Biochemist: The target is an HTH marR-type domain-containing protein from Actinomycetes.

Target sequence: MAPLPLALLLLRASRWFDRQLLDRLQERGWPALSPAQSLVFAHLDAQGVPPAELARRLGQTRQATADLVRGLVRHDLLAIGANPRRRGGRLVLLTERGQALVADAGRLLAELESAFGDERVTALRALLEPLGERPEVGGDRSTTTSR

Starting minibinder: MSILEKIASGEGYPVDFILMRSLERLIELYEEEGGEFTEDVEESVDKLARAIVKYAKYSGLAKVEDEESFEEAVEEVKRQIREFLRSR

Predicted structure:
């Protein structure tokens, strides 16, 4: 049997961490979150994100994003606030409870990584970090060359 | 290494994705505002500082037991953020 391609192995590892994280958050009394709801937190910031921008970051439709946000608002993990820089605009914001969840998740991820092995994590980070970088290819619409 | 340098590098204690993105957004705003502490920049500084202090409290990195201690920590982190921005 051939070994799994690296991309599939990384996907499987990512799903394992996600499952471990969500299970442990629930054991601590947090609401049961779907993987899609959990991913929303990876795309927020402290200043607040307009719903259209959040949809773009998630790679989801505006309707699917609104549904995810509504569920998280129902849990009091997110709130919708006014955008002070745009009349009629809205921002998706973390609540106090949402910030506590994110902090708890960070601790749980650190514990999972430590259990996996600090030296292994360090080595893996060094190997994986270059894969996230993109080479600069010049200007956008006038001089960009595909690679 | 200061907490801001840890956030910027992604090394050390696991960095909250939200804090890293918040810092990047603040740097971009500061540069867009001509390297000045406008009202919009200061609001973003305040939001990031509060997020950092809450993260430290909930992660056990700092004991923040009352509102006065919390606000003192926020003001110290705001000072560090401003210094970080000015040194760029």
């Amino acid at each position: 049997m051939a070994p799994l391609p690296l991309a599939l192995l990384l996907l499987r590892a990512s799903r394992w961490f996600d499952r471990q994280l969500l299970d442990r958050l629930q054991e601590r009394g947090w609401p049961a979150l779907s993987p899609a709801q959990s991913l929303v937190f990876a795309h927020l910031d402290a200043q607040g994100v307009p719903p259209a921008e959040l949809a773009r970051r998630l790679g989801q439709t505006r309707q699917a994003t609104a549904d995810l946000v509504r569920g998280l608002v129902r849990h009091d993990l997110l709130a919708i606030g006014a955008n002070p820089r745009r009349r009629g605009g809205r921002l998706v914001l973390l609540t106090e409870r949402g910030q506590a969840l994110v902090a708890d998740a960070g601790r749980l991820l650190a514990e999972l990584e430590s259990a996996f092995g600090d030296e292994r994590v360090t080595a893996l980070r060094a190997l994986l970090e270059p894969l996230g970088e993109r080479p600069e290819v010049g200007g956008d619409r006038s001089t960009t060359t595909s690679r | 290494m200061s907490i801001l340098e840890k956030i910027a590098s992604g090394e050390g204690y696991p960095v909250d994705f939200i804090l890293m993105r918040s810092l990047e957004r603040l740097i971009e705003l500061y540069e867009e505002e001509g390297g000045e502490f406008t009202e919009d920049v200061e609001e973003s500084v305040d939001k990031l500082a509060r997020a950092i202090v809450k993260y430290a409290k909930y992660s056990g990195l700092a004991k923040v037991e009352d509102e006065e201690s919390f606000e003192e920590a926020v003001e110290e982190v705001k000072r560090q953020i401003r210094e970080f921005l000015r040194s760029r």

Structural biologist: Every structure and outcome here is a computed prediction, untested by experiment.

Biochemist: What does R25M+K54V do to the binder?

Structural biologist: Computed binding drops sharply. In the parent, R25 on helix 2 forms a salt bridge with target D45 and a hydrogen bond to the G48 backbone, while K54 on helix 3 lies against target E96 and Q99. The mutant cannot be placed reliably. Removing positive charges beside acidic residues may be the cost, though the swaps can't be separated.

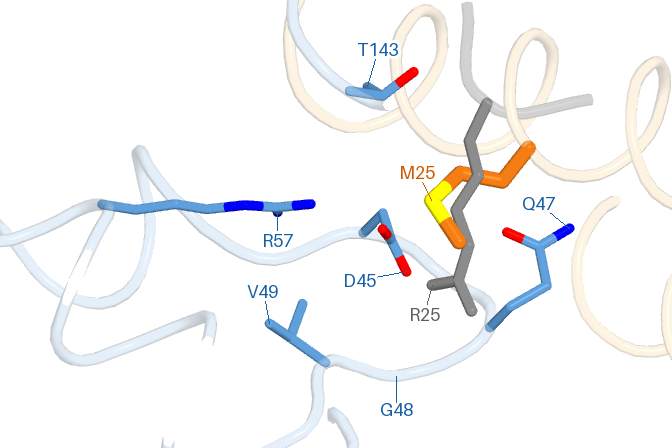
R25M near target D45, Q47 and G48, with the old side chain gray, the new one orange and target residues blue. Here and below, any dashes link polar atoms that lie close in one sampled model; the description keeps to bonds found in a majority of the models.

Biochemist: And I18M+R21E?

Structural biologist: It comes out far behind in the prediction, with no dependable binding mode. The parent's I18 touches target D45 and V102, and its R21 donates hydrogen bonds to the backbone of target A42 and L44. Glutamate cannot donate those, and might be repelled by D45.

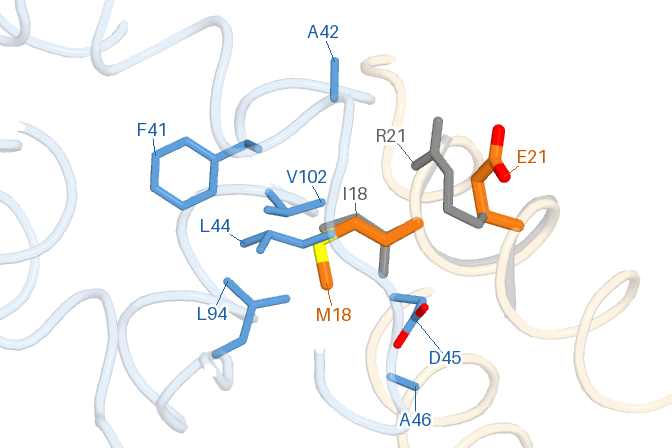
I18M+R21E laid onto the parent's pose, near target A42, L44, D45 and V102.

Biochemist: How about R21V+L29M?

Structural biologist: That is much inferior by the score, and its placement is uncertain. Binder L29 only grazes target R85, so I suspect the loss of R21, whose backbone hydrogen bonds valine cannot replace.

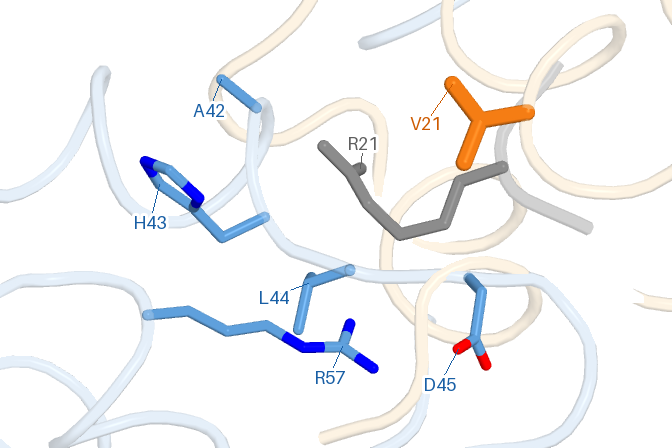
R21V laid onto the parent's pose, near target A42, H43 and L44.

Biochemist: What happens with D16T+R21E?

Structural biologist: It is predicted to be strongly deleterious, again without a settled pose. Binder D16 has no lasting target contact. Every mutant lacking R21 has fallen far, which implicates the arginine, although it is never swapped alone.

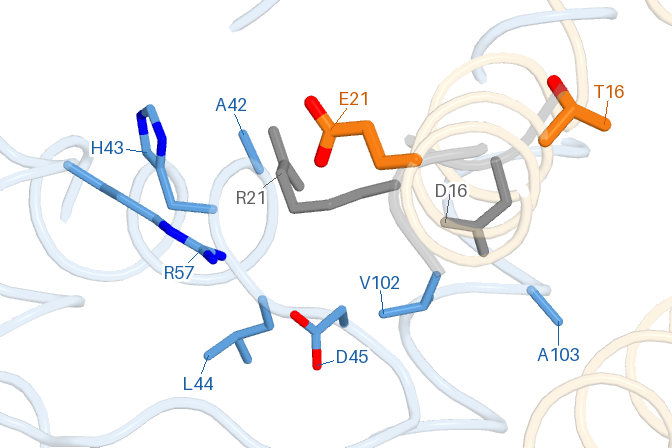
D16T+R21E laid onto the parent's pose, near target A42, L44 and D45.

Biochemist: And I18R+S22N, on the same helix?

Structural biologist: Computed binding goes down steeply, and no trustworthy complex emerges. The parent's S22 hydrogen-bonds to the backbone of target A46, where asparagine may be too big. Arginine at 18 would also bring a charge beside the greasy target V102. Either could be responsible.

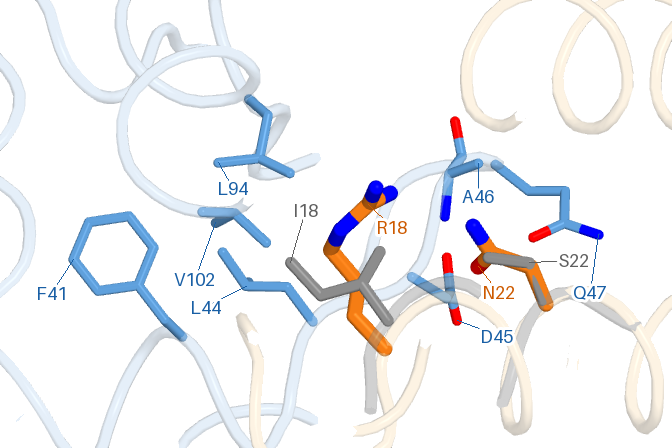
I18R+S22N laid onto the parent's pose, near target D45, A46 and V102.

Biochemist: Over on helix 3, what about S44T+K47R?

Structural biologist: It comes out behind in the prediction. Both parent residues meet target Q47, S44 through a hydrogen bond and K47 by resting against it. The swaps are conservative, but the mutant's pose is too uncertain to show what goes amiss.

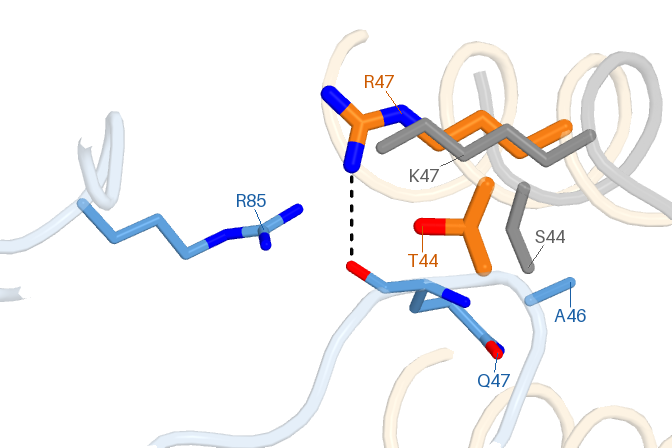
S44T+K47R near target A46, Q47 and R85.

Biochemist: How does Y13D+F17L fare?

Structural biologist: It is inferior by the score and lacks a reliable pose. In the parent, loop residue Y13 has no consistent target contact and F17 merely brushes target A42, so the contacts don't explain the decline.

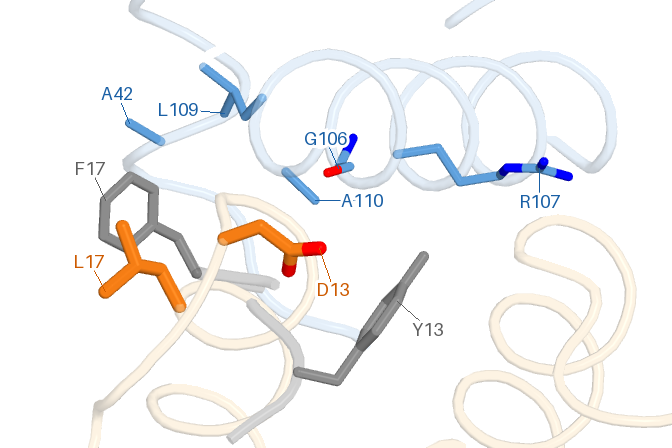
Y13D+F17L laid onto the parent's pose, near target A42, L109 and A110.

Biochemist: What about P14W?

Structural biologist: Computed binding goes up greatly, and this becomes the parent. The proline, early in helix 2, hardly reaches target G106. Tryptophan nestles among target L21, L25, S38, F41, A42, L101, V102 and A105, a largely hydrophobic pocket. Burying a broad ring there probably anchors the binder. The binder's Y13 now meets target L21 too, and its Y58 gains a backbone hydrogen bond to target R107.

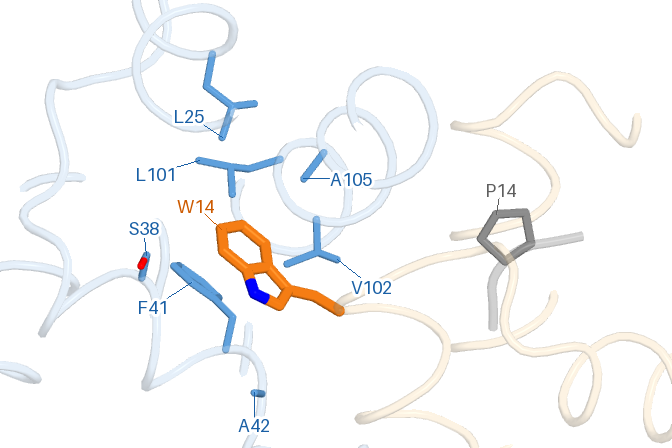
P14W among target L25, F41, L101 and V102, with the old binder laid onto the new pose.

Biochemist: With W14 in place, what does E11N+Y58R do?

Structural biologist: It is predicted to be neutral, so the parent stays. Arginine at binder position 58 trades tyrosine's hydrogen bond to target E96 for a salt bridge and still lies along Q99, A100 and A103, apparently an even exchange. Binder residue 11, in a loop, only skims the target either way.

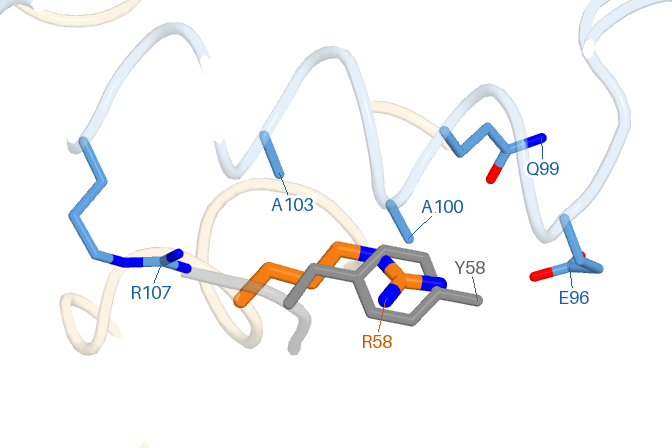
Y58R beside target E96, Q99, A100 and A103.

Biochemist: And K47F+Y58R?

Structural biologist: That falls far behind in the prediction. Binder F47 contacts target A46 and Q47 but lacks the hydrogen bond that lysine makes to the Q47 backbone in this parent. R58 pairs with target E96 yet leaves A100 and A103. The binder also loses its S44 hydrogen bond and D40 contact, and new bonds from S22 and K54 evidently don't compensate.

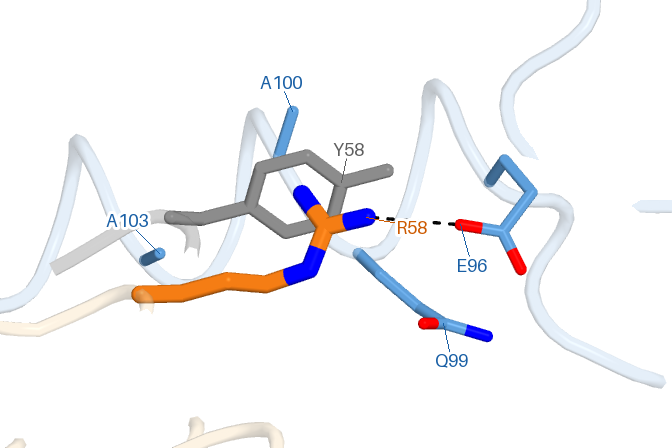
Y58R near target E96, Q99, A100 and A103.

Biochemist: What comes of E11N+R25K?

Structural biologist: It is superior by the score, and both swaps carry forward. Binder K25 keeps arginine's salt bridge to target D45 and its hydrogen bond to the G48 backbone, while N11 remains peripheral. Binder R21 slips off D45. Nothing in these contacts explains the gain or assigns it to one swap.

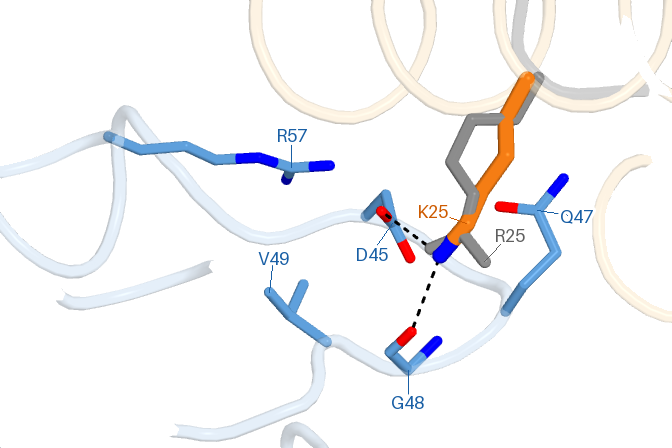
R25K beside target D45, Q47, G48 and R57.

Biochemist: How about I18L+D40M?

Structural biologist: Computed binding goes down. The parent's I18 touches target L44, D45 and V102, whereas leucine keeps only D45, suggesting that isoleucine's branching fits better. Binder M40 still meets target R85, but without aspartate's salt bridge. The two effects are entangled.

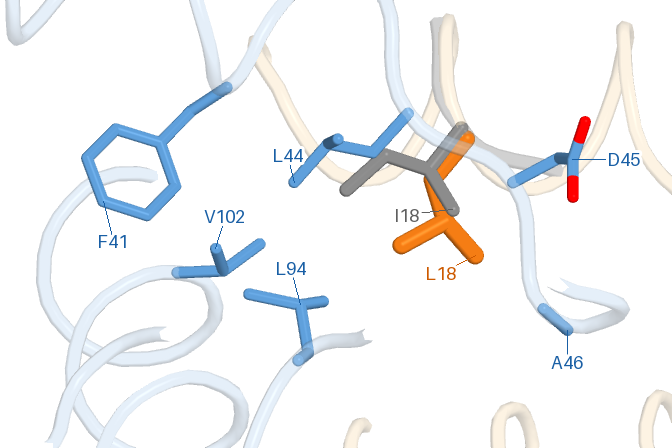
I18L near target L44, D45 and V102.

Biochemist: And F17R+S44I?

Structural biologist: The pair is predicted to be severely deleterious. Binder F17 rests on target A42, a small nonpolar surface that arginine scarcely touches. Isoleucine at binder position 44 has no hydroxyl, so the hydrogen bond to target Q47 goes. Binder K25 also loses hold of target Q47 and G48, so the disturbance seems to spread.

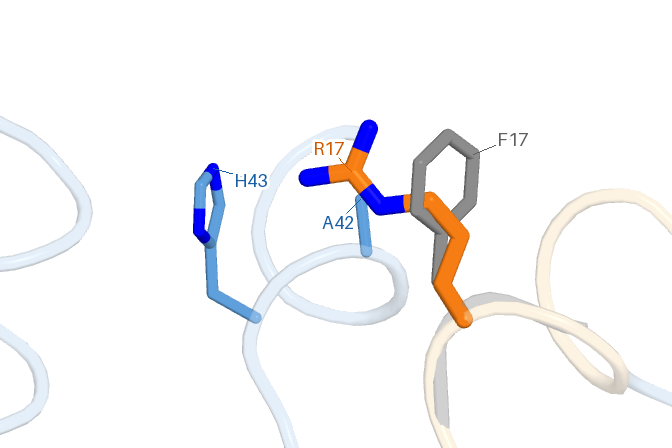
F17R near target A42 and H43.

Biochemist: What does W14Y+L29I give?

Structural biologist: It comes out behind in the prediction. Tyrosine gains a hydrogen bond to target S38 but doesn't reach L25 or L101, so the smaller ring probably underfills the pocket. Binder I29 loses a marginal contact with target R85, and binder K25 loses its bonds to target D45 and G48, so the pocket may not be the whole story.

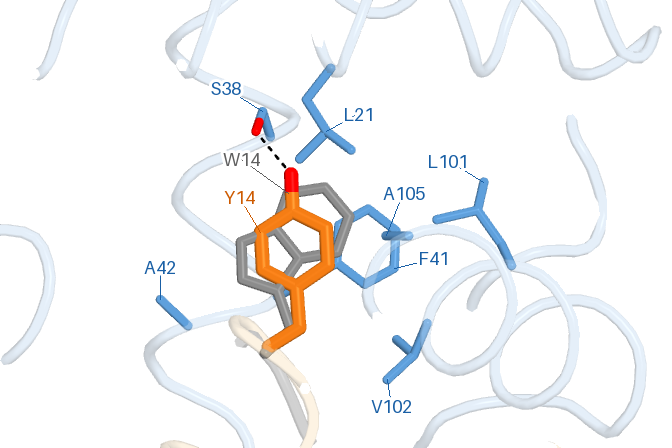
W14Y among target S38, F41, L101 and V102.

Biochemist: And D40E by itself?

Structural biologist: The score is essentially unchanged, and the parent keeps D40. Glutamate touches target R85 without forming the salt bridge, which suggests that this bridge contributes little.

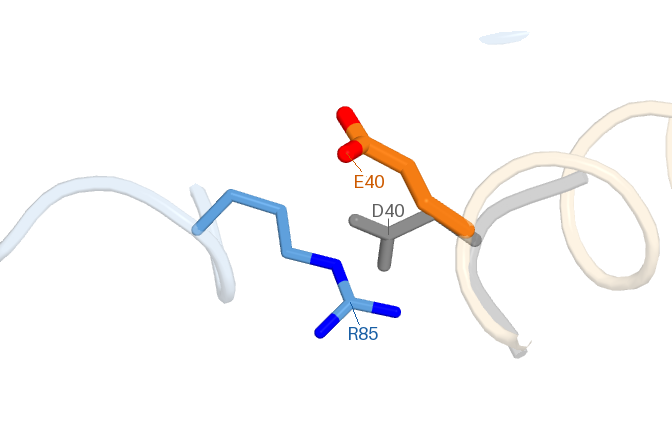
D40E beside target R85.

Biochemist: What about F17L+Y55F?

Structural biologist: This is predicted to be beneficial and becomes the parent. Binder L17 preserves the contact with target A42. On helix 3, F55 keeps tyrosine's contacts with target Q99 and V102 and adds L94, so shedding the hydroxyl may suit that nonpolar patch. Binder R21 also regains target D45, and Y58 shifts from target A103 toward E96. Neither swap earns sole credit, but F17L, part of an earlier losing pair, is tolerated here.

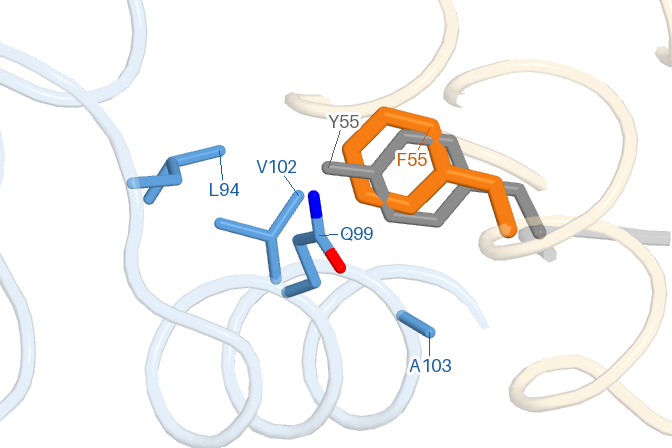
Y55F beside target L94, Q99 and V102.

Biochemist: How does Y58R+E72A do?

Structural biologist: It is inferior by the score. Binder R58 again forms a salt bridge with target E96, and picks up A103, while position 72 on helix 4 stays clear of the target. The contacts offer no clear cause, but no mutant carrying R58 has beaten its parent.

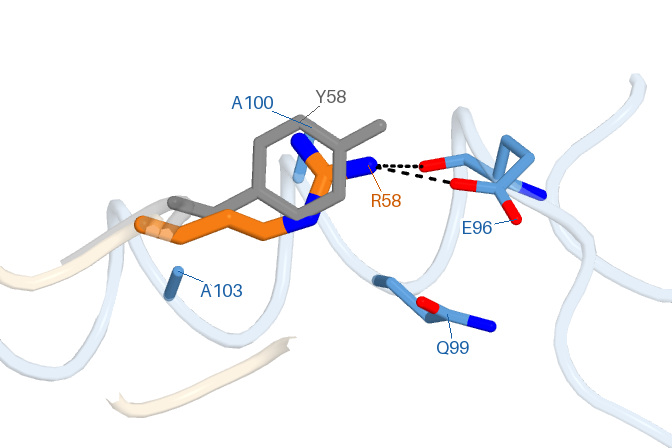
Y58R alongside target E96, Q99, A100 and A103.

Biochemist: And K47F alone?

Structural biologist: Computed binding declines. Lysine and phenylalanine both lie against target Q47, so no lost contact accounts for it. An oily ring may simply suit this polar spot less well, and the swap could have contributed to the fall of K47F+Y58R.

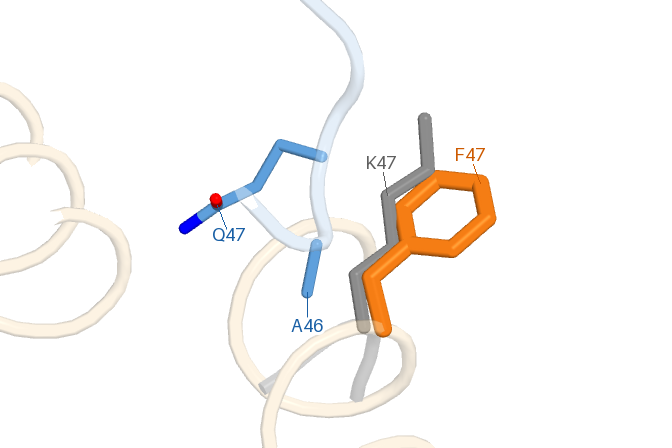
K47F beside target A46 and Q47.

Biochemist: What about E43L+Y58T?

Structural biologist: It lands behind in the prediction. Binder T58 keeps the backbone hydrogen bond to target R107 and touches A103, but loses E96, Q99 and A100, presumably because it is too short. Binder position 43 gives up only a glancing contact with target P84, so I suspect Y58T, without proof.

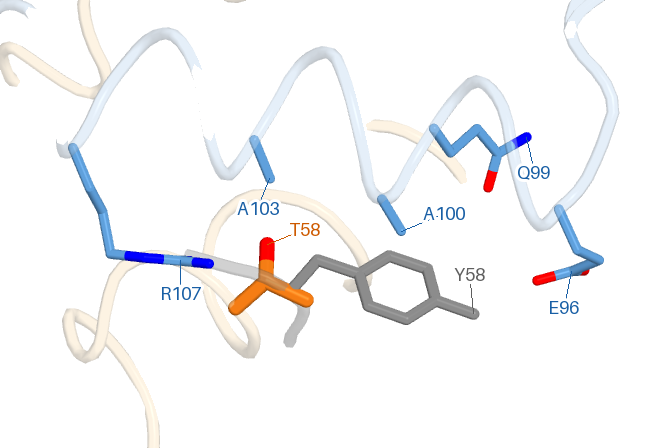
Y58T near target E96, Q99, A103 and R107.

Biochemist: Which design is best overall?

Structural biologist: The one carrying E11N+P14W+F17L+R25K+Y55F. It is far superior to the start by the score, and its interface is confidently predicted.

Final sequence: MSILEKIASGNGYWVDLILMRSLEKLIELYEEEGGEFTEDVEESVDKLARAIVKFAKYSGLAKVEDEESFEEAVEEVKRQIREFLRSR

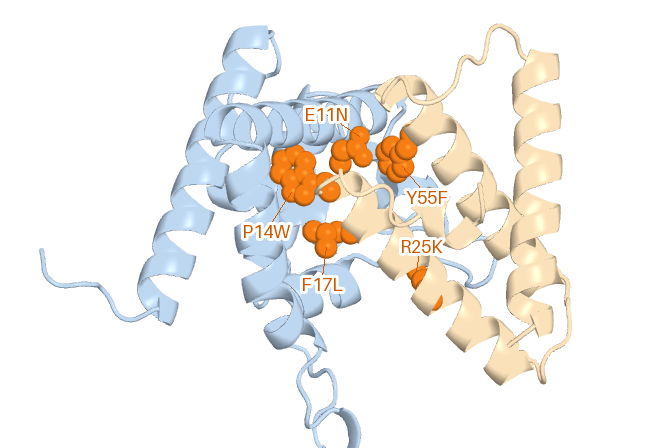
The final complex, with the target pale blue, the binder pale orange and side chains that differ from the start as orange spheres.

Biochemist: So what does this target want from a binder?

Structural biologist: Above all, the predictions favor a large aromatic at binder position 14, with tryptophan filling the pocket around target L25, F41, L101 and V102. Nearby they favor nonpolar side chains: L17 against target A42, I18 against target L44 and V102, and F55 against target L94.

Along the target's stretch from H43 to G48, they favor polar partners: arginine at binder position 21, a positive charge at 25 facing D45, small serines at 22 and 44, and lysine at 47. Binder position 58 seems to need enough length to reach target E96, as tyrosine does, while position 40 accepts either acid.

They argue against phenylalanine at 47 and, less cleanly because those swaps come in pairs, against shrinking 14 or 58, replacing R21 or I18, removing the charge at 25, or putting a charge at 17.